A single tryptophan sits among the glutamate-rich strands that form part of this site on the bacterial cytochrome c biogenesis protein CcdA. Neighboring helices and loops complete the surface, and the binder facing it is an antibody Fv.

Target: MSKIIVIFVTASSLDEARKIGQTLVEEGLVACCNIVQMVESIFKWQGKLNIEREVLMIFKTREEKFDTVEKRIKQLHSYEVPEIIAIPITQGSKSYLDWVVNQVTA

Starting design: VH: EVQLVQSGAEVKKPGASVKVSCKASGYTSIGFYIHWVRQAPGQGLEWIGGIYALTGTAYYRRKFQGRVTMTADTSTSTVYMELSSLRSEDTAVYYCARVRHPFPKSYRYFDYWGQGTLVTVSS VL: DVQVTQSPSSLSASVGDRVTITCRSSQSLTDIYGRNYLSWYLHKPGKAPQLLIYDTSNRASGVPDRFSGSGSGTDFTLTISSLQPEDFATYYCLQTLENLATFGQGTKVEIK

Predicted structure:
Amino acid sequence: MSKIIVIFVTASSLDEARKIGQTLVEEGLVACCNIVQMVESIFKWQGKLNIEREVLMIFKTREEKFDTVEKRIKQLHSYEVPEIIAIPITQGSKSYLDWVVNQVTA
Amino acid sequence: EVQLVQSGAEVKKPGASVKVSCKASGYTSIGFYIHWVRQAPGQGLEWIGGIYALTGTAYYRRKFQGRVTMTADTSTSTVYMELSSLRSEDTAVYYCARVRHPFPKSYRYFDYWGQGTLVTVSS
Amino acid sequence: DVQVTQSPSSLSASVGDRVTITCRSSQSLTDIYGRNYLSWYLHKPGKAPQLLIYDTSNRASGVPDRFSGSGSGTDFTLTISSLQPEDFATYYCLQTLENLATFGQGTKVEIK
Repeated sequence: MSKIIVIFVTASSLDEARKIGQTLVEEGLVACCNIVQMVESIFKWQGKLNIEREVLMIFKTREEKFDTVEKRIKQLHSYEVPEIIAIPITQGSKSYLDWVVNQVTA
Repeated sequence: EVQLVQSGAEVKKPGASVKVSCKASGYTSIGFYIHWVRQAPGQGLEWIGGIYALTGTAYYRRKFQGRVTMTADTSTSTVYMELSSLRSEDTAVYYCARVRHPFPKSYRYFDYWGQGTLVTVSS
Repeated sequence: DVQVTQSPSSLSASVGDRVTITCRSSQSLTDIYGRNYLSWYLHKPGKAPQLLIYDTSNRASGVPDRFSGSGSGTDFTLTISSLQPEDFATYYCLQTLENLATFGQGTKVEIK
């Protein structure tokens, strides 16, 4: 059974997030993309505290697709170093997880 | 390294249009921002607008709204600025400039600039 | 629209002088986290503009220590501690508070 992961990606704008999300779904790299239209990101950069408004994308896909998804996101993303991180789905409804597997190309 | 190379000088008559190109190299992404700035003889720097190449979304200074169009061709990593209904006051050097987005979200400042394109509007 | 005004419009100075240029905006450029959306550029005839200072006080890569920036709210300052021959140029502040940008009118620094 393929392991399924959730991939979190932040983007600079809703416009960017929609384009990346649509592209990855259309290309069969992920089953879906949920978009959280505003998150507040707090971090240090170059010795300064920064607080930025970002958009959060949540993808579901097969574990073995991570490297391809990461590469594709880096080709589309405005950030030089985009946040792209994954966690495994340890439990989920079978019908939903089966759907995820069926949407992602082999 | 990132380089911005602009198209060559143009001479135009009043009422015509000009389209200046800006080719970005050193990028591995098509999700880049380019802004346009001009300087007329004896004048200061003037921001015209900017474009996000991935989506083609553009923002224009109000003064240029209706006369300027910015487009992007992601297959060639090239953006264009077209200024229509040219007047003698539009004689200027036109620069493209990059807005940096290093990680995670950058501040808006122009770190790399094209070499400039002289546009001369004369009868 | 946010307007920015530089002072002075021009100045004459000698090598080694301390130079101060101010930039005042029509509205605050400081966000709720204390970050200021103001940068400084140098421009010489026949050359592209060059970034000097971003976020009010951070020197861009390769910019000498003699350049410094400060300020908050509506009032900002660029200082050149000891003017060098290559520093004779026109200096601009830039506000970037929203998706829009506005340059100050420029300050021409000339050799005395």

All structures and binding changes here are computational predictions, not experimental observations. Antibody residues carry H: for the heavy chain or L: for the light chain, and target residues have no prefix. Numbering runs sequentially along each chain rather than following an antibody scheme. Each trial is compared with the parent sequence, the best design so far.

## Trial 1: L:Tyr33Arg

Would L:Tyr33Arg help or hurt the interaction with the target?

Prediction: Hurt. In CDR-L1, the tyrosine hydrogen-bonds to Glu40 and rests against Ile51. Arginine might seem a good partner for glutamate, but the variant has no reliable pose, so the loss of ring packing is only a possible explanation.

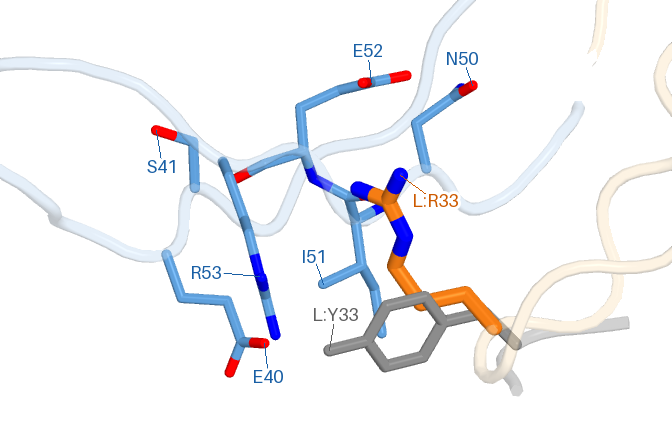
L:Tyr33Arg overlaid on the parent's pose near Glu40 and Ile51, with the old side chain gray, the new one orange and target residues blue. The close-ups each come from a single predicted structure, whose polar contacts are dashed; some don't hold up in repeat predictions, and the text doesn't count them.

## Trial 2: L:Arg35Asn

Should the L:Arg35Asn variant bind worse than the parent sequence?

Prediction: No, better. This CDR-L1 position trades a salt bridge with Glu52 for a hydrogen bond to the Ile51 backbone, while H:Lys105 loses its packing against Glu52. A short amide may suit this strand better than a long, flexible cation. The mutation is carried forward.

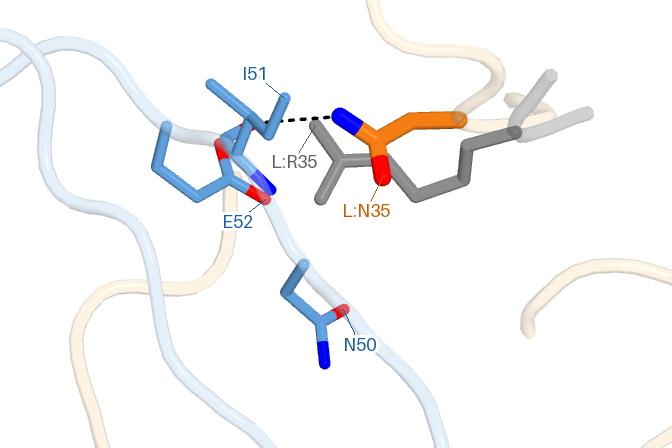
L:Arg35Asn beside Asn50, Ile51 and Glu52.

## Trial 3: L:Tyr33Lys

Does L:Tyr33Lys weaken or strengthen the association?

Prediction: Weakens it greatly. The tyrosine now hydrogen-bonds to Glu40 and Arg53 and packs against both, as well as Ile51. Lysine cannot be placed with confidence. Both cations tried here fare badly, suggesting that charge cannot replace a ring tipped with a hydroxyl.

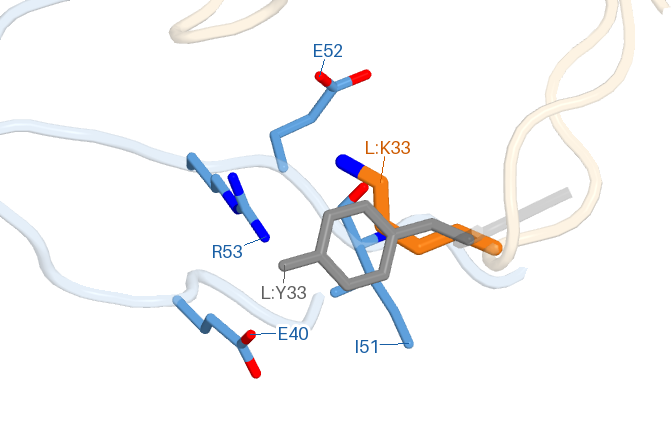
L:Tyr33Lys overlaid on the parent's pose near Glu40, Ile51 and Arg53.

## Trial 4: H:His101Lys

Is there any binding benefit from H:His101Lys?

Prediction: No benefit, no harm. In CDR-H3, lysine keeps histidine's packing against Tyr79 and its backbone hydrogen bond with Glu80, and adds contact with Ser78. A main-chain bond needs no particular side chain, which may explain the tolerance. The parent sequence stays.

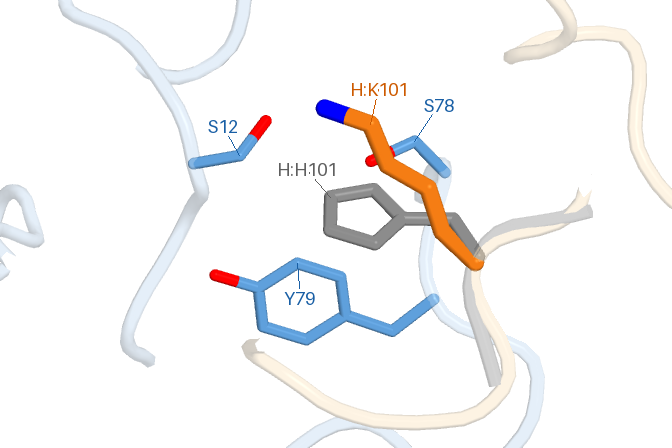
H:His101Lys with Ser12, Ser78 and Tyr79.

## Trial 5: H:Phe103Val and H:Arg108Trp

Do H:Phe103Val and H:Arg108Trp together strengthen or weaken the complex?

Prediction: Weaken it sharply. In the parent's CDR-H3, the phenylalanine lies against Phe43 and Trp45, and the arginine forms a salt bridge with Glu52. The variant has no dependable pose. Valine's shorter reach, the missing charge or tryptophan's bulk could each contribute.

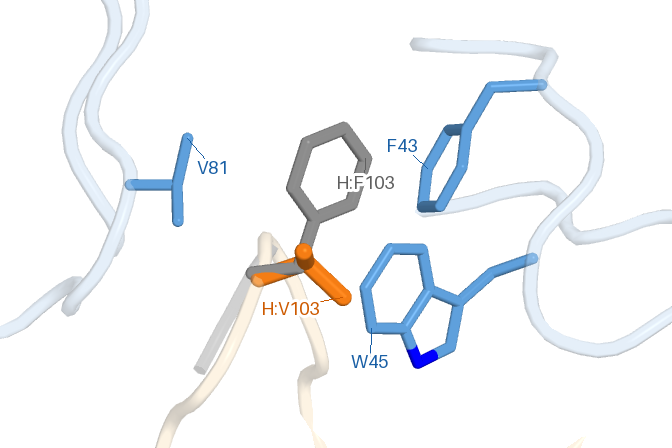
H:Phe103Val near Phe43, Trp45 and Val81.

## Trial 6: H:Tyr107Leu

Would H:Tyr107Leu help or hurt binding?

Prediction: Neither, really. This CDR-H3 tyrosine has no consistent target contact in the parent, and leucine only grazes Trp45, so little seems to be at stake. H:Lys105 regains its packing against Glu52, but the mutation is not kept.

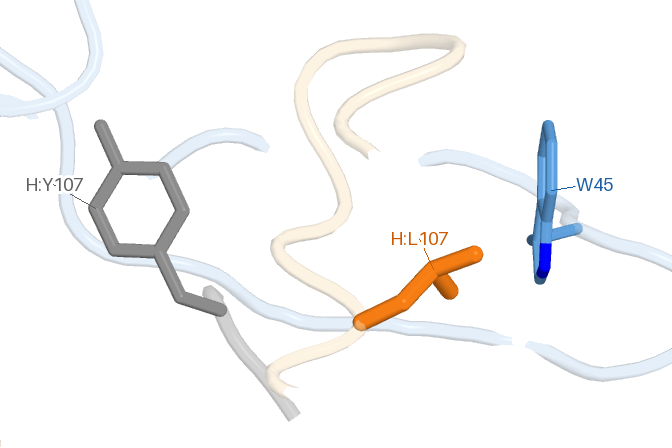
H:Tyr107Leu beside Trp45, with the parent overlaid on the variant's pose.

## Trial 7: H:Gly31Leu

Should H:Gly31Leu bind worse than the parent sequence?

Prediction: Yes, far worse. This CDR-H1 glycine skims the target from Gln75 to Ser78. The leucine variant has no trustworthy pose, but there may be no room for its side chain, or the loop may need glycine's backbone freedom.

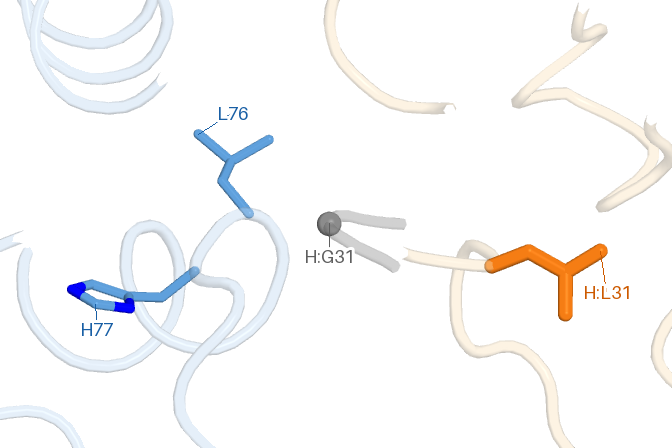
H:Gly31Leu overlaid on the parent's pose beside Leu76 and His77.

## Trial 8: H:Pro104Arg

Does H:Pro104Arg weaken or strengthen the association?

Prediction: Strengthens it. Arginine preserves this CDR-H3 proline's packing against Phe43, Glu54 and Tyr79, then adds a hydrogen bond to Ser41 and salt bridges with Glu54 and Glu83. Its hydrocarbon stem and charged tip appear well matched to a patch both aromatic and acidic. H:Phe103 also gains contact with Val81. This becomes the parent sequence.

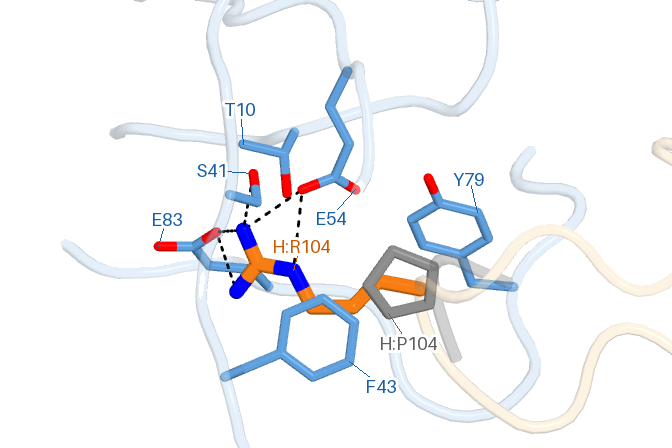
H:Pro104Arg among Ser41, Phe43, Glu54, Tyr79 and Glu83.

## Trial 9: H:Tyr52Ser and H:Phe103Tyr

Any benefit from pairing H:Tyr52Ser with H:Phe103Tyr?

Prediction: None, the pair is a major liability. In CDR-H2, serine loses tyrosine's hydrogen bond and packing with Glu16. H:Tyr103 retains the contacts with Phe43, Trp45 and Val81. Elsewhere, salt bridges form with Glu52, while H:Arg100 stops packing against Glu80. Losing Glu16 or burying a hydroxyl could be costly, but the effects cannot be separated.

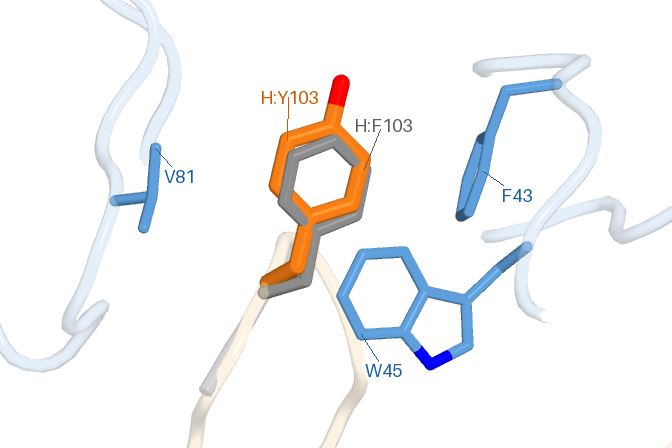
H:Phe103Tyr against Phe43, Trp45 and Val81.

## Trial 10: H:Tyr52Gln and H:His101Lys

Do H:Tyr52Gln and H:His101Lys strengthen or weaken the complex?

Prediction: Strengthen it. Glutamine gives up the ring's packing but, unlike serine, still hydrogen-bonds to Glu16. Lysine keeps the contacts with Ser78, Tyr79 and Glu80. Lysine alone is neutral in an earlier parent, which points to glutamine or the combination, though the contacts do not explain the gain. Both mutations are carried forward.

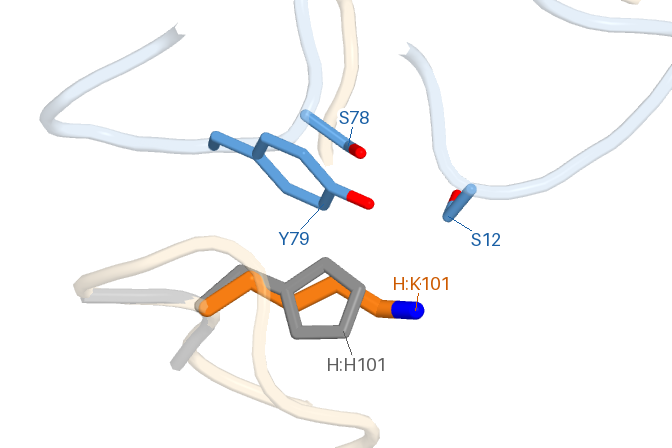
H:His101Lys beside Ser12, Ser78 and Tyr79.

## Trial 11: H:Pro102Leu and H:Lys105Pro

Would H:Pro102Leu with H:Lys105Pro help or hurt?

Prediction: Hurt, badly. Leucine keeps the backbone bond to Val81 and adds contacts with Trp45 and Glu80. The new proline exchanges lysine's hydrogen bond to Asn50 for packing against Glu52, Glu54 and Tyr79, and H:Ser106 loses its backbone hydrogen bond to Glu52. Relocating a proline may strain CDR-H3 despite the extra packing, though neither mutation is tested alone.

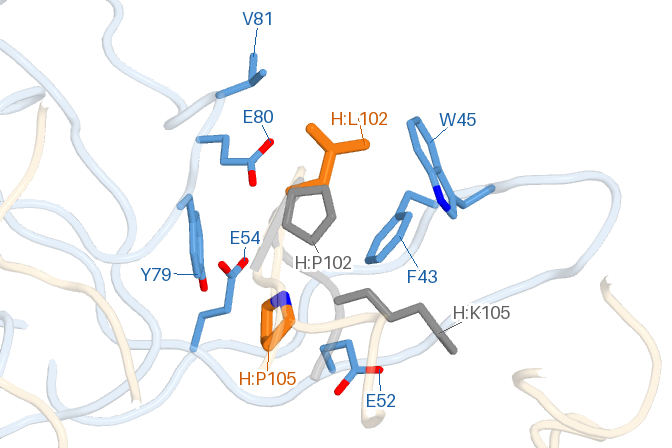
H:Pro102Leu and H:Lys105Pro with Trp45, Glu52, Glu54, Tyr79 and Glu80.

## Trial 12: H:Arg104Glu and L:Ile32Asp

Should a variant with H:Arg104Glu and L:Ile32Asp bind worse than the parent sequence?

Prediction: Yes, much worse. Glutamate keeps the packing and the Ser41 hydrogen bond, but puts negative charge beside Glu54 and Glu83 in place of the salt bridges. Repulsion is a likely cost. The CDR-L1 aspartate, which loses a faint contact with Arg53, may share the blame.

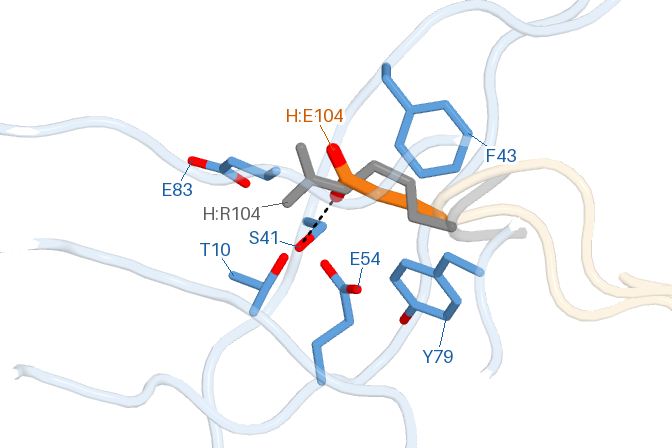
H:Arg104Glu near Ser41, Glu54 and Glu83.

## Trial 13: H:Arg104Gly

Does H:Arg104Gly weaken or strengthen the association?

Prediction: Weakens it. Glycine loses the salt bridges and the Ser41 hydrogen bond, and only brushes Phe43, Glu52, Glu54 and Tyr79. With no repelling charge introduced, the drop suggests that arginine's own contacts matter.

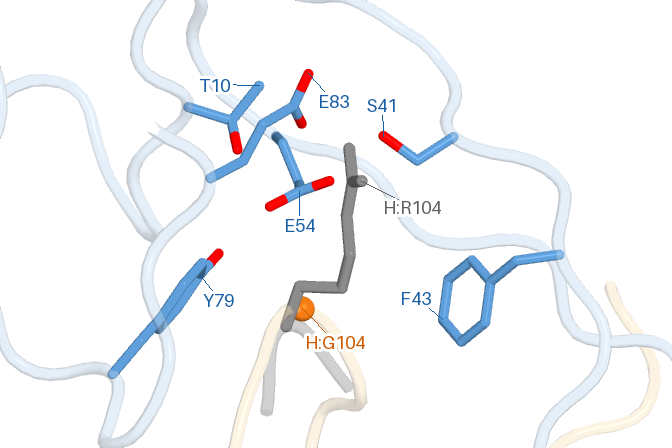
H:Arg104Gly with Phe43, Glu54, Tyr79 and Glu83.

## Trial 14: H:Thr57Arg and H:Pro102Tyr

Is there any benefit from H:Thr57Arg plus H:Pro102Tyr?

Prediction: No benefit, but no harm. In CDR-H2, a hydrogen bond to Asp15 becomes a salt bridge. The tyrosine keeps the backbone bond with Val81, adds another with Glu80, and packs against both residues and Trp45. The contacts do not reveal why this brings no gain, and neither mutation is kept.

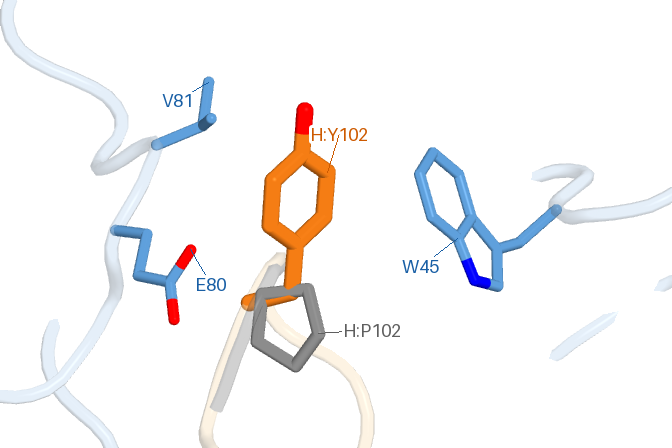
H:Pro102Tyr beside Trp45, Glu80 and Val81.

## Trial 15: H:Phe103Met

Does H:Phe103Met strengthen or weaken the complex?

Prediction: Does neither. Methionine holds on to Trp45 and Val81 but loses Phe43. Elsewhere, H:Pro102 and H:Tyr107 gain packing against Trp45, while hydrogen bonds to Ser41 and Glu40 disappear. A long, pliable hydrophobic side chain seems an adequate substitute, though phenylalanine stays.

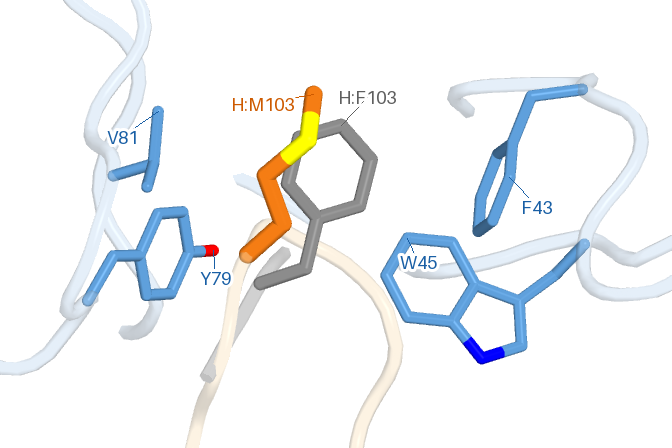
H:Phe103Met near Phe43, Trp45, Tyr79 and Val81.

## Trial 16: H:Lys101Arg

Would H:Lys101Arg help or hurt the interaction?

Prediction: Neither, really. Arginine reproduces the packing against Ser78 and Tyr79 and the backbone bond with Glu80, again suggesting a tolerant position. The parent sequence keeps lysine.

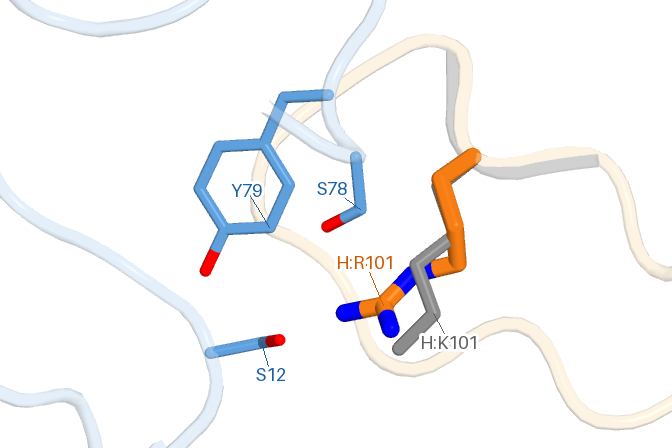
H:Lys101Arg with Ser12, Ser78 and Tyr79.

## What this target wants

The best design comes from trial 10 and carries L:Arg35Asn, H:Tyr52Gln, H:His101Lys and H:Pro104Arg. It is predicted to bind far better than the start, with a confidently modelled interface.

Final design: VH: EVQLVQSGAEVKKPGASVKVSCKASGYTSIGFYIHWVRQAPGQGLEWIGGIQALTGTAYYRRKFQGRVTMTADTSTSTVYMELSSLRSEDTAVYYCARVRKPFRKSYRYFDYWGQGTLVTVSS VL: DVQVTQSPSSLSASVGDRVTITCRSSQSLTDIYGNNYLSWYLHKPGKAPQLLIYDTSNRASGVPDRFSGSGSGTDFTLTISSLQPEDFATYYCLQTLENLATFGQGTKVEIK

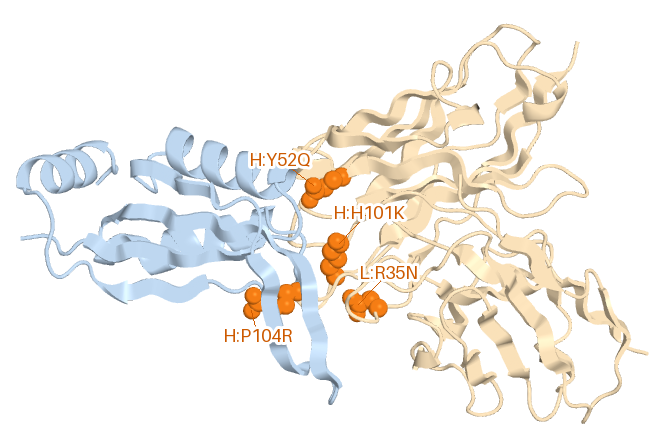
The final complex, with the target pale blue, the binder pale orange and side chains that differ from the start as orange spheres.

The predictions favor an interface centered on CDR-H3, with backbone bonds from H:101 and H:102 to Glu80 and Val81. Histidine, lysine and arginine all serve at H:101. H:103 suits a large hydrophobic residue, phenylalanine or methionine, against Trp45, and H:104 suits an arginine reaching Glu54 and Glu83.

Around that center, they favor tyrosine at L:33 against Glu40 and Ile51, glycine at H:31, and neutral amides at L:35 and H:52 that reach the Ile51 backbone and Glu16, respectively.

They disfavor cations at L:33, bulk at H:31 and the loss of arginine at H:104. Paired mutations also cast doubt on an acid at H:104, short side chains at H:52 or H:103, and moving a proline within CDR-H3. Acidic as this site is, added positive charge is predicted to help only where the side chain also fits.